Interviewer: The target is a DUF7803 domain-containing protein from Embryophyta, possibly just one domain of it: MEETILVGDDLMLGPPSPLIPPDIASHVLEGVELCDGILKKLFLCLQINDIEPFCQDEIALYRRCAENRDKELRQRIEESERKLGQLMPEKDAKERATQLQSEVTLLERRLVLASGMQGMEGFRQRWSLHGCLQDTKKRLEALEQGVEKRKPDDERIIQEPHSKKGWRLWQ

The starting binder is a nanobody, numbered sequentially like the target: EVQLVESGGGLVQPGGSLRLSCVGSGRIFNIFFIGWYRQAPGQEPEFLARIFSGGVTNYADSVKGRFTISRDLAKSTVYLQMDYLKPEDTAVYYCNALGAGPFAFAWGQGTQVTVSS

This is the structural model for those sequences.
Amino acid sequence: MEETILVGDDLMLGPPSPLIPPDIASHVLEGVELCDGILKKLFLCLQINDIEPFCQDEIALYRRCAENRDKELRQRIEESERKLGQLMPEKDAKERATQLQSEVTLLERRLVLASGMQGMEGFRQRWSLHGCLQDTKKRLEALEQGVEKRKPDDERIIQEPHSKKGWRLWQ
Amino acid sequence: EVQLVESGGGLVQPGGSLRLSCVGSGRIFNIFFIGWYRQAPGQEPEFLARIFSGGVTNYADSVKGRFTISRDLAKSTVYLQMDYLKPEDTAVYYCNALGAGPFAFAWGQGTQVTVSS
């Protein structure tokens, strides 16, 4: 291969891949199929053919695998936020909710600003921002659902922090 | 529009170090990860390390502790620092970028690393 090989999906047939929050990443990613085997087959195909159109079967397999991967990742992110809301110290959970709400507000502002951008680049940016906004809203919703499931008593099980930078359930 | 160019390969003696660079050009939206793979002659590509868009890193067990992936967002560059190199590390090293957006993935052309005395 003499040049960078690029594969585009200009149809944007679903939401963009989720951002993996660093503080829950080890749990979210553990055991998830990241499509490495399919990516290897695609890489080998492109080495032989050097032209994207000749590897469409491998590309279609990757897209299907990536859809399933992203569904699993989103599910794990939501479950992790829900567990954090239920199990982390209530002060930390409320602080996290405030941080997520601030991110929602920032993304809403960016999306308004992107509404004036033209052409395919404008569409791609709005598509990416909208996906991130929806994901962040779902994280906040899951966290708040976890907070609502806390026992009324003050006998909650509190997980010890596993990092120097605050509360983490897995690290 | 998105291009990845690897550099920094070369000949190095066992125990030596190299730093590979992967420079991205063009506008990349919604990158899931950028990573490094290698392929020795007659072998299948082997995953080495990746860095997700949020900064989380992930390493193959075979290189954990010897290789370090990092990035400089201002330069659109991802690095692979390789320490304590062995003859078994001899291969062509490739970077790739993965996302679900307009560019599902991109692969660079590769850079040769040769570890020999």

All structures and binding effects here are computed, not measured in a laboratory.

Do N30Q and F105M make the binder stick better to the target?

Designer: No, predicted binding is far worse. In the starting design, our reference, binder Phe105 in CDR3 rests against target Leu42 and Leu46, while Asn30 in CDR1 grazes target Pro16, Ser17 and Ser128. The variant cannot be placed reliably on the target, so neither mutation can be singled out.

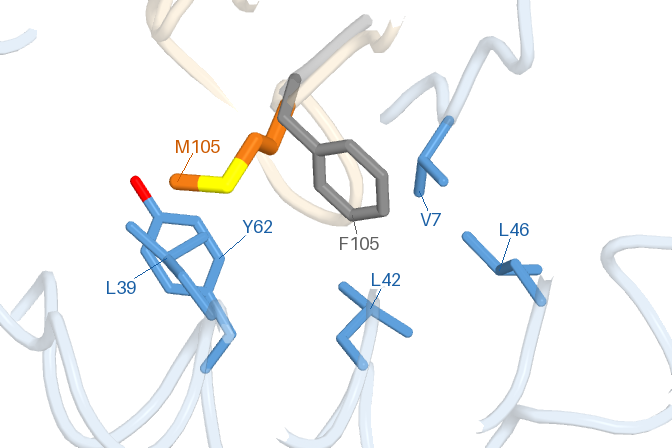
F105M is overlaid on the reference pose near target Leu42 and Leu46, with the old side chain gray, the new one orange and target residues blue. Throughout, dashed lines are the polar contacts of just the one model drawn; the text goes by what most predictions agree on, which may be fewer bonds.

Interviewer: Does the variant with A100G and F105P lose affinity?

Designer: No, it gains predicted affinity and becomes the reference. Binder Gly100 gives up alanine's packing against target Pro16 and Ser17, but Pro105 settles against target Leu39, Leu42 and Tyr62. Binder Phe103 also picks up target Arg124 and Trp127. A flexible glycine and a rigid proline may together reshape CDR3 to fit these helices.

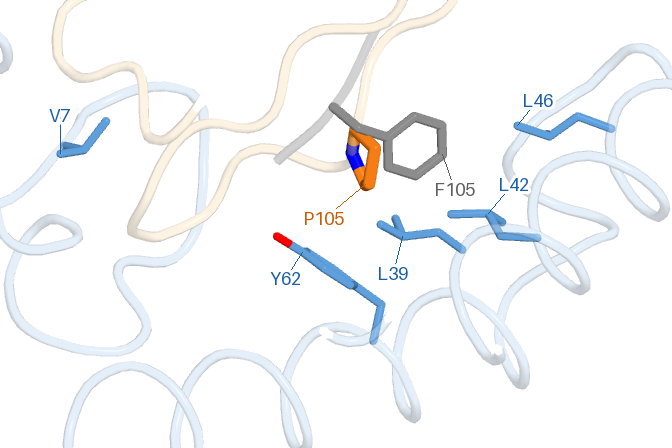
F105P is shown beside target Leu39, Leu42, Leu46 and Tyr62.

Interviewer: Is F52S with G99T worth pursuing for binding?

Designer: No, it is predicted to bind much worse, with no dependable pose. Binder Phe52 in CDR2 lies against target Leu29, and Gly99 in CDR3 skims target Ser17 and Tyr62. Serine removes hydrophobic surface, while branched threonine may restrict the loop.

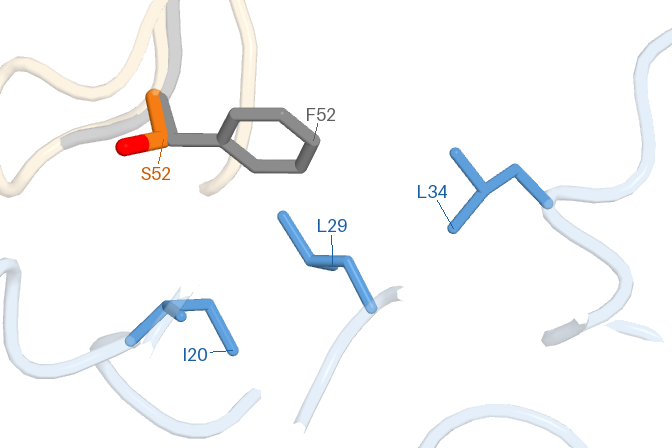
F52S is overlaid on the reference pose near target Ile20, Leu29 and Leu34.

Interviewer: Would F29S with L98A help or hurt the interaction?

Designer: Hurt, and badly, in the prediction. Binder Phe29 in CDR1 leans on target Arg124 and Gln125, and Leu98 in CDR3 on target Leu39 and Tyr62. The variant sits differently, with Ser29 merely brushing target Ile51 and Ala98 lacking a consistent partner. Shrinking both side chains probably removes support for the original orientation.

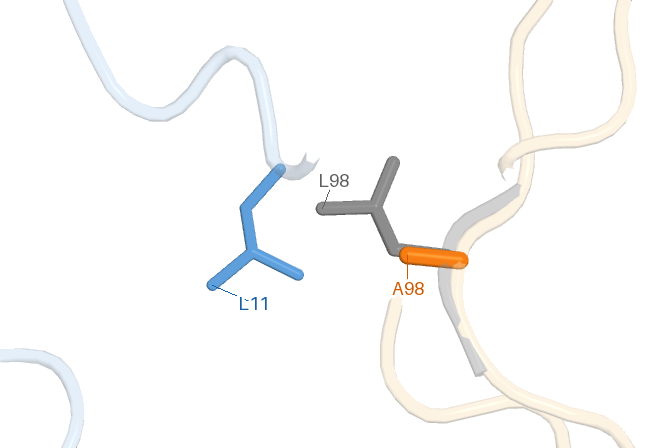
L98A is shown near target Leu11, with the old binder overlaid on the variant's pose.

Interviewer: Do N30A and F52Y tighten binding?

Designer: No, computed binding is much weaker, and no convincing complex emerges. In the reference, binder Asn30 touches target Pro16 and hydrogen-bonds to the Ser17 backbone, a bond alanine's side chain cannot make. Binder Tyr52 would bring a polar hydroxyl near target Leu29. Either could be costly.

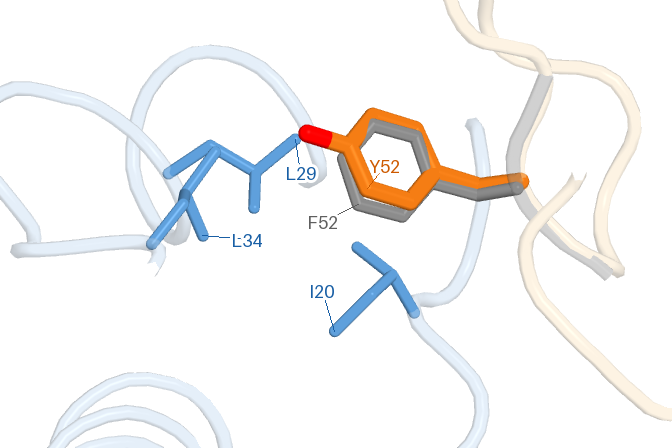
F52Y is overlaid on the reference pose beside target Ile20, Leu29 and Leu34.

Interviewer: Is affinity lost with R27F and R50Y?

Designer: Yes, the predicted loss is large, and the binder's placement is uncertain. Binder Arg27 in CDR1 has no stable contact, but Arg50 in CDR2 forms a salt bridge with target Asp36. Neutral tyrosine cannot replace that charge, which makes R50Y the likelier cause.

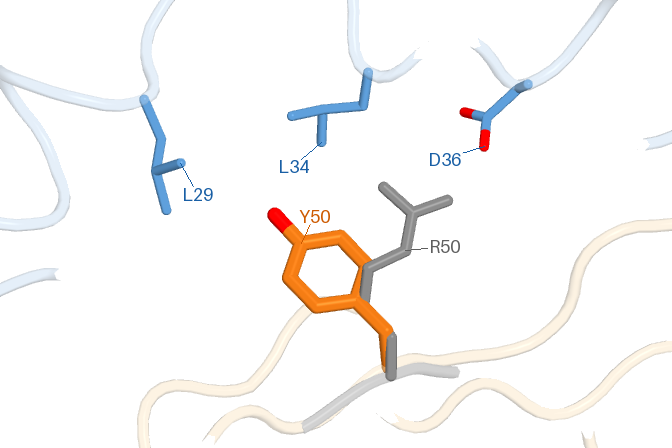
R50Y is overlaid on the reference pose near target Leu29, Leu34 and Asp36.

Interviewer: Is the variant with F29S and G99S worth following up?

Designer: No, it is expected to bind far worse and has no reliable pose. The binder again loses the Phe29 ring that meets target Arg124 and Gln125, while Gly99 acquires a side chain near target Ser17 and Tyr62. Lost packing and reduced loop freedom are both plausible.

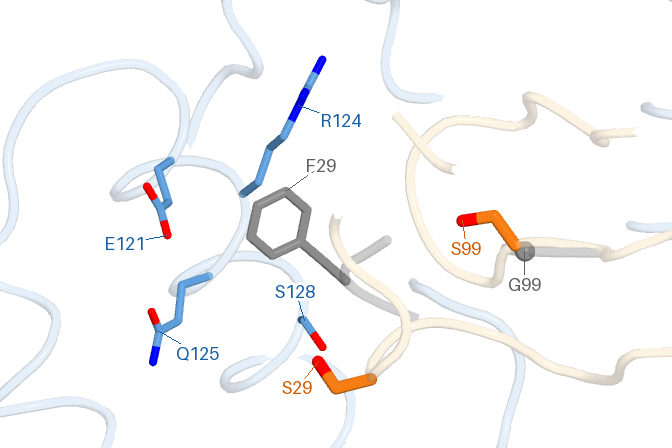
F29S and G99S are overlaid on the reference pose, with target Glu121, Arg124 and Gln125.

Interviewer: Would F52E and P102W help or hurt?

Designer: They hurt modelled binding severely, leaving the pose unresolved. Binder Glu52 would put a charge beside hydrophobic target Leu29. In CDR3, Pro102 fits against target Leu11, Met12 and Trp127, where tryptophan may be too bulky, though this pair cannot establish that.

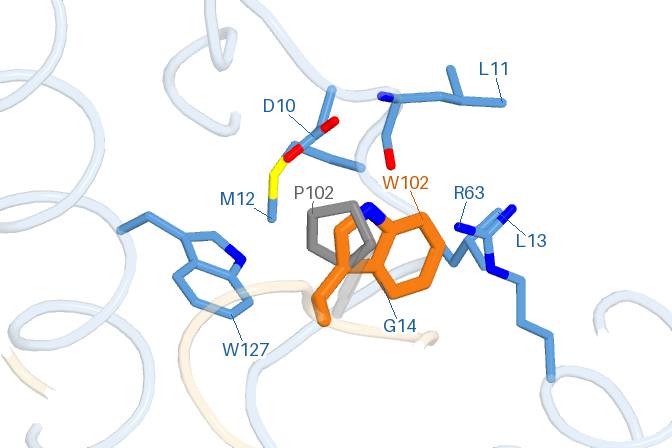
P102W is overlaid on the reference pose among target Leu11, Met12, Leu13 and Trp127.

Interviewer: Do I34M and S53N make the binder hold on better?

Designer: Yes, predicted binding improves, and this becomes the reference. In CDR2, Ser53 hardly reaches target Leu19, whereas Asn53 lies against it and hydrogen-bonds to the backbone of target Pro18 and Ile20. An amide can both donate and accept hydrogen bonds, which suits an exposed loop. Binder Phe52 also gains target Leu34. Binder position 34 in CDR1 has no lasting contact before or after, so S53N is the more plausible contributor, but both carry forward.

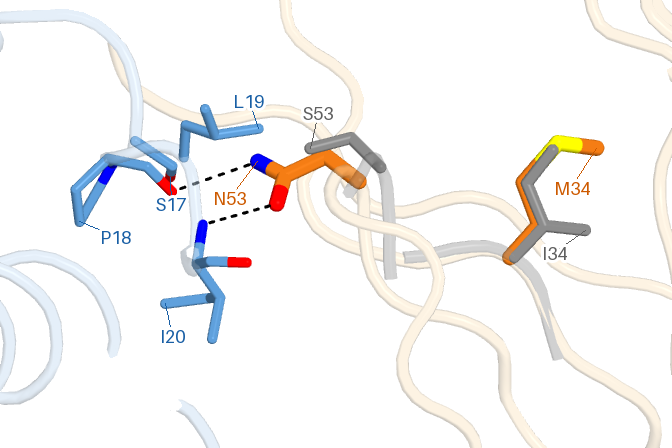
S53N and I34M are shown with target Pro18, Leu19 and Ile20.

Interviewer: Do N30Y and N53Y cost affinity?

Designer: Yes, predicted affinity falls. Binder Tyr30 keeps target Pro16 and bonds to the Ser17 backbone, but Tyr53 retains only the packing against target Leu19. Elsewhere, binder Glu44 loses its salt bridge to target Lys40, while binder Tyr37 gains a hydrogen bond to target Asp36. The losses, including the bonds from binder Asn53, seem to outweigh the gains.

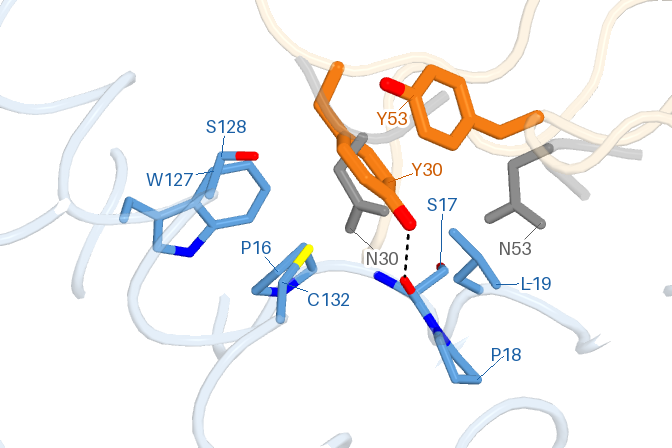
N30Y and N53Y are shown along target Pro16, Ser17, Pro18 and Leu19.

Interviewer: Is N53S with G54N worth taking further?

Designer: No, it binds worse in the prediction. Binder Asn54 bonds to the backbone of target Ile20, which glycine only grazed, but Ser53 gives up the bonds to target Pro18 and Ile20. Binder Asn30 and Phe32 also lose some packing. Moving the amide one position along CDR2 appears to be a poor substitute.

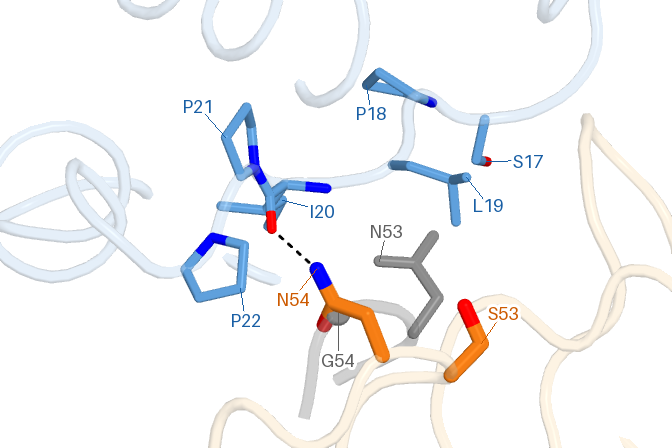
N53S and G54N are shown beside target Pro18, Leu19, Ile20 and Pro22.

Interviewer: Would F33H with P102E strengthen or weaken the interaction?

Designer: Weaken it greatly, by the prediction, with no trustworthy pose. Binder Phe33 in CDR1 only lightly touches target Leu39, so its contacts explain little. Binder Pro102 rests on target Trp127, and a charged glutamate is probably a poor partner for that ring.

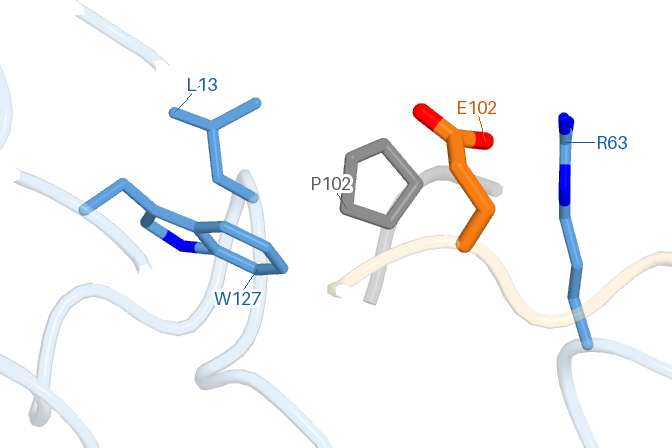
P102E is overlaid on the reference pose near target Leu13, Arg63 and Trp127.

Interviewer: Do G54K and L98N improve the binder's grip?

Designer: No, expected binding is far worse, and the variant finds no clear placement. Binder Leu98 meets target Leu39 and Tyr62, a hydrophobic patch unlikely to favor asparagine. Replacing binder Gly54 with a long, charged lysine could also disturb the fit near target Leu19, Ile20 and Pro22.

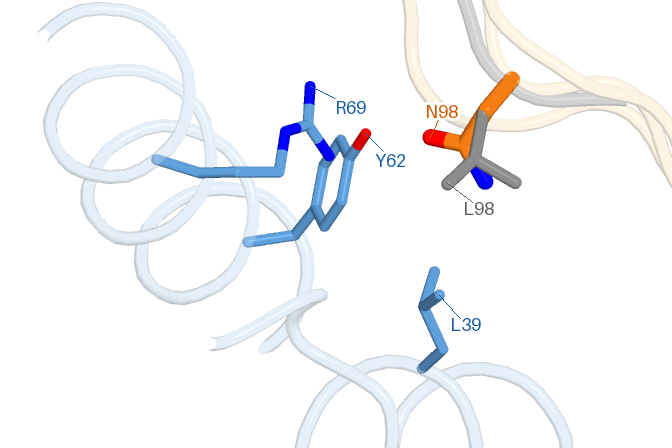
L98N is overlaid on the reference pose beside target Leu39, Tyr62 and Arg69.

Interviewer: Does the variant with L98V and P102F lose affinity?

Designer: No, computed affinity rises, making it the reference. Binder Val98 keeps leucine's contacts with target Leu39 and Tyr62, and Phe102 holds target Trp127 while adding Leu13. The backbone of binder Gly99 now hydrogen-bonds to target Tyr62 and Arg69, and binder Asn30 reaches target Trp127. The smaller valine may let CDR3 sit closer while the ring covers more hydrophobic surface, though this step does not separate their effects.

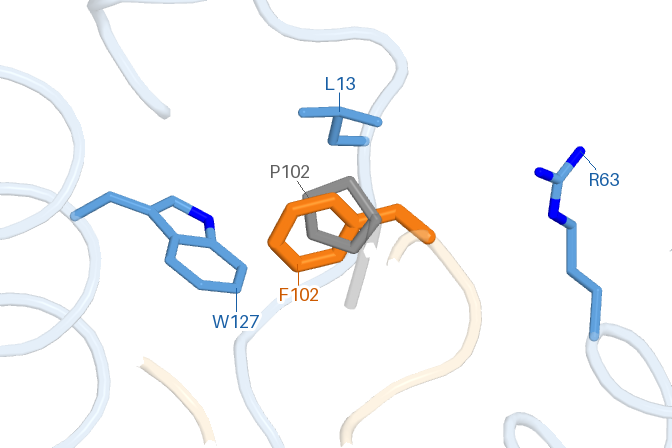
P102F is shown with target Leu13, Arg63 and Trp127.

Interviewer: Is R50I with G101M worth pursuing?

Designer: No, modelled binding is much poorer, without a credible pose. Isoleucine cannot form the salt bridge from binder Arg50 to target Asp36. The backbone of Gly101 in CDR3 bonds to target Arg63, and methionine might disfavor the shape that allows this.

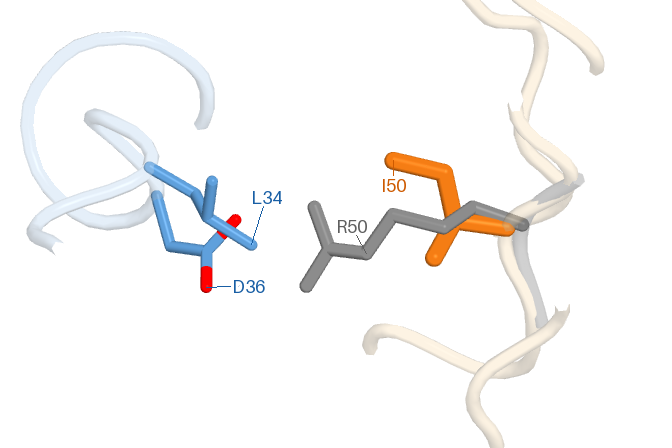
R50I is overlaid on the reference pose near target Leu34 and Asp36.

Interviewer: Would F32W and F102M help or hurt?

Designer: They are predicted to hurt considerably. Phe32 in CDR1 nestles among target Ser17, Ile20, Leu34, Arg69 and Leu73. Tryptophan trades Ile20 and Leu34 for target Pro18, bonding to its backbone as binder Asn53 loses its own bond there. Binder Met102 loses target Leu13 and Trp127 and only brushes Leu11. One new hydrogen bond apparently cannot repay so much lost packing.

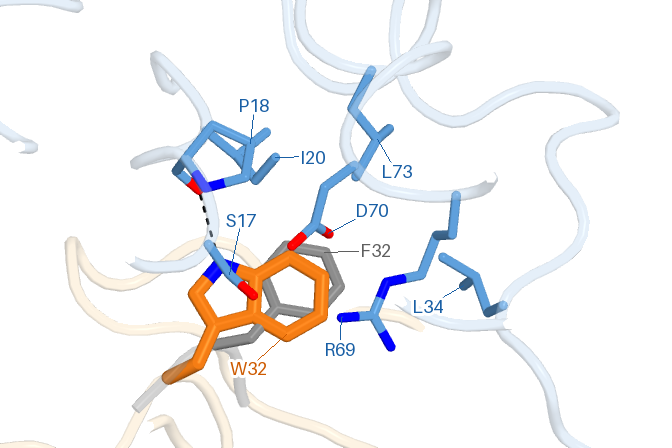
F32W is shown among target Ser17, Pro18, Ile20, Arg69 and Leu73.

Interviewer: Do F32P and F102G make the binder stick better?

Designer: No, predicted binding drops sharply. Binder Pro32 keeps only target Ser17, and Gly102 scarcely reaches target Leu11 and Arg63. Binder Asn53 loses both bonds to the target backbone. Binder Phe33 and Phe52 gain some packing, but seemingly too little to replace two aromatic rings.

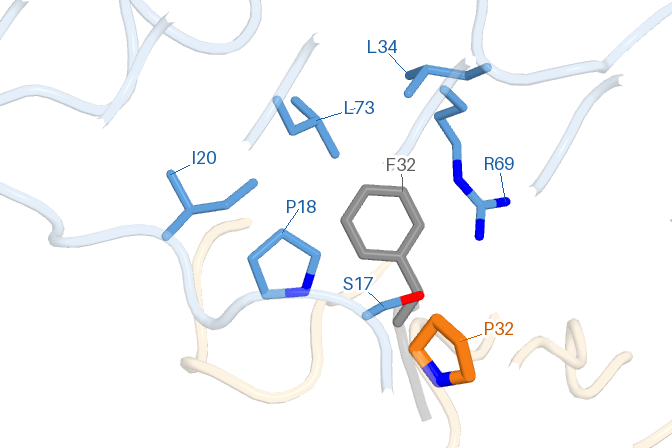
F32P is shown near target Ser17, Ile20, Leu34, Arg69 and Leu73.

Interviewer: Is affinity lost with G54V and F102I?

Designer: Yes, expected affinity declines. Binder Val54 gains packing against target Ile20 and Ala25, but its neighbor Asn53 loses its hold on target Pro18, Leu19 and Ile20. Binder Ile102 leaves target Trp127 and just grazes Leu13. Valine may displace CDR2, and isoleucine may lack the ring's reach.

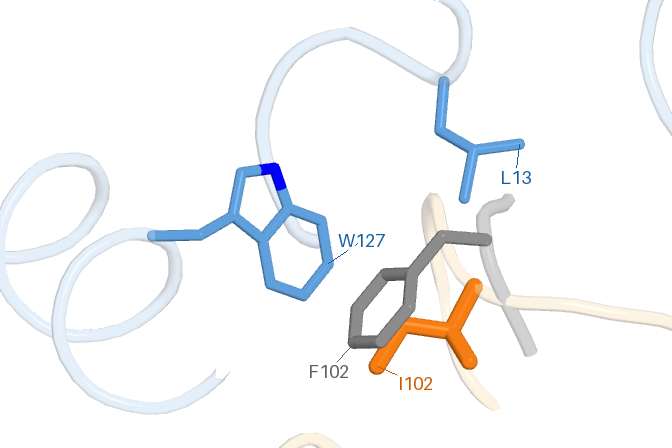
F102I is shown near target Leu13 and Trp127, with the old binder overlaid on the variant's pose.

Interviewer: Which design comes out best overall?

Designer: The one carrying I34M, S53N, L98V, A100G, P102F and F105P, which has a confidently modelled interface and is predicted to bind far better than the start: EVQLVESGGGLVQPGGSLRLSCVGSGRIFNIFFMGWYRQAPGQEPEFLARIFNGGVTNYADSVKGRFTISRDLAKSTVYLQMDYLKPEDTAVYYCNAVGGGFFAPAWGQGTQVTVSS

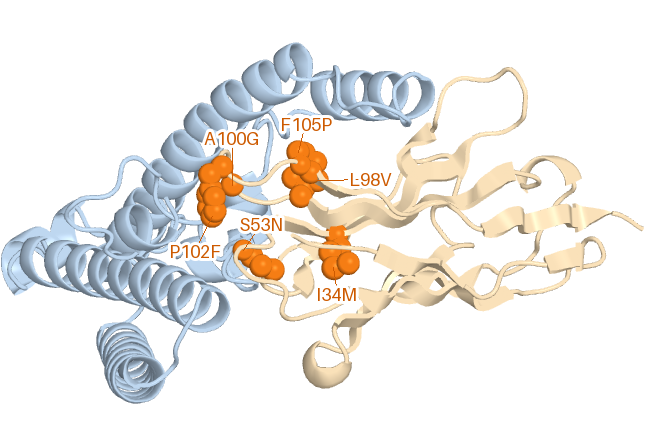
The final complex shows the target in pale blue and the binder in pale orange, with side chains that differ from the start as orange spheres.

Interviewer: What does this target want from a binder?

Designer: The mutations come in pairs, so preferences at single positions are inferences. In CDR3, the predictions favor compact hydrophobic Val98 and Pro105 against target Leu39 and Tyr62, and Phe102 against target Leu13 and Trp127. Between them, glycines at 99 to 101 offer backbone hydrogen bonds to target Ser17, Tyr62, Arg63 and Arg69.

In the other binder loops, they favor phenylalanine at 29 against target Arg124, at 32 among target Ile20, Leu34 and Leu73, and at 52 against target Leu29 and Leu34. Binder Arg50 supplies the charge for target Asp36, while binder Asn30 and Asn53 bond to the target's loop backbone. Framework Pro45, Tyr94 and Trp107 surround target Phe43, though no step tests them.

The predictions argue against stripping those rings, removing the charge at binder position 50, putting polar side chains at 52, 98 or 102, and replacing glycine at 54, 99 or 101. They also disfavor gaining a local contact at the expense of the hydrogen bonds from binder Asn53.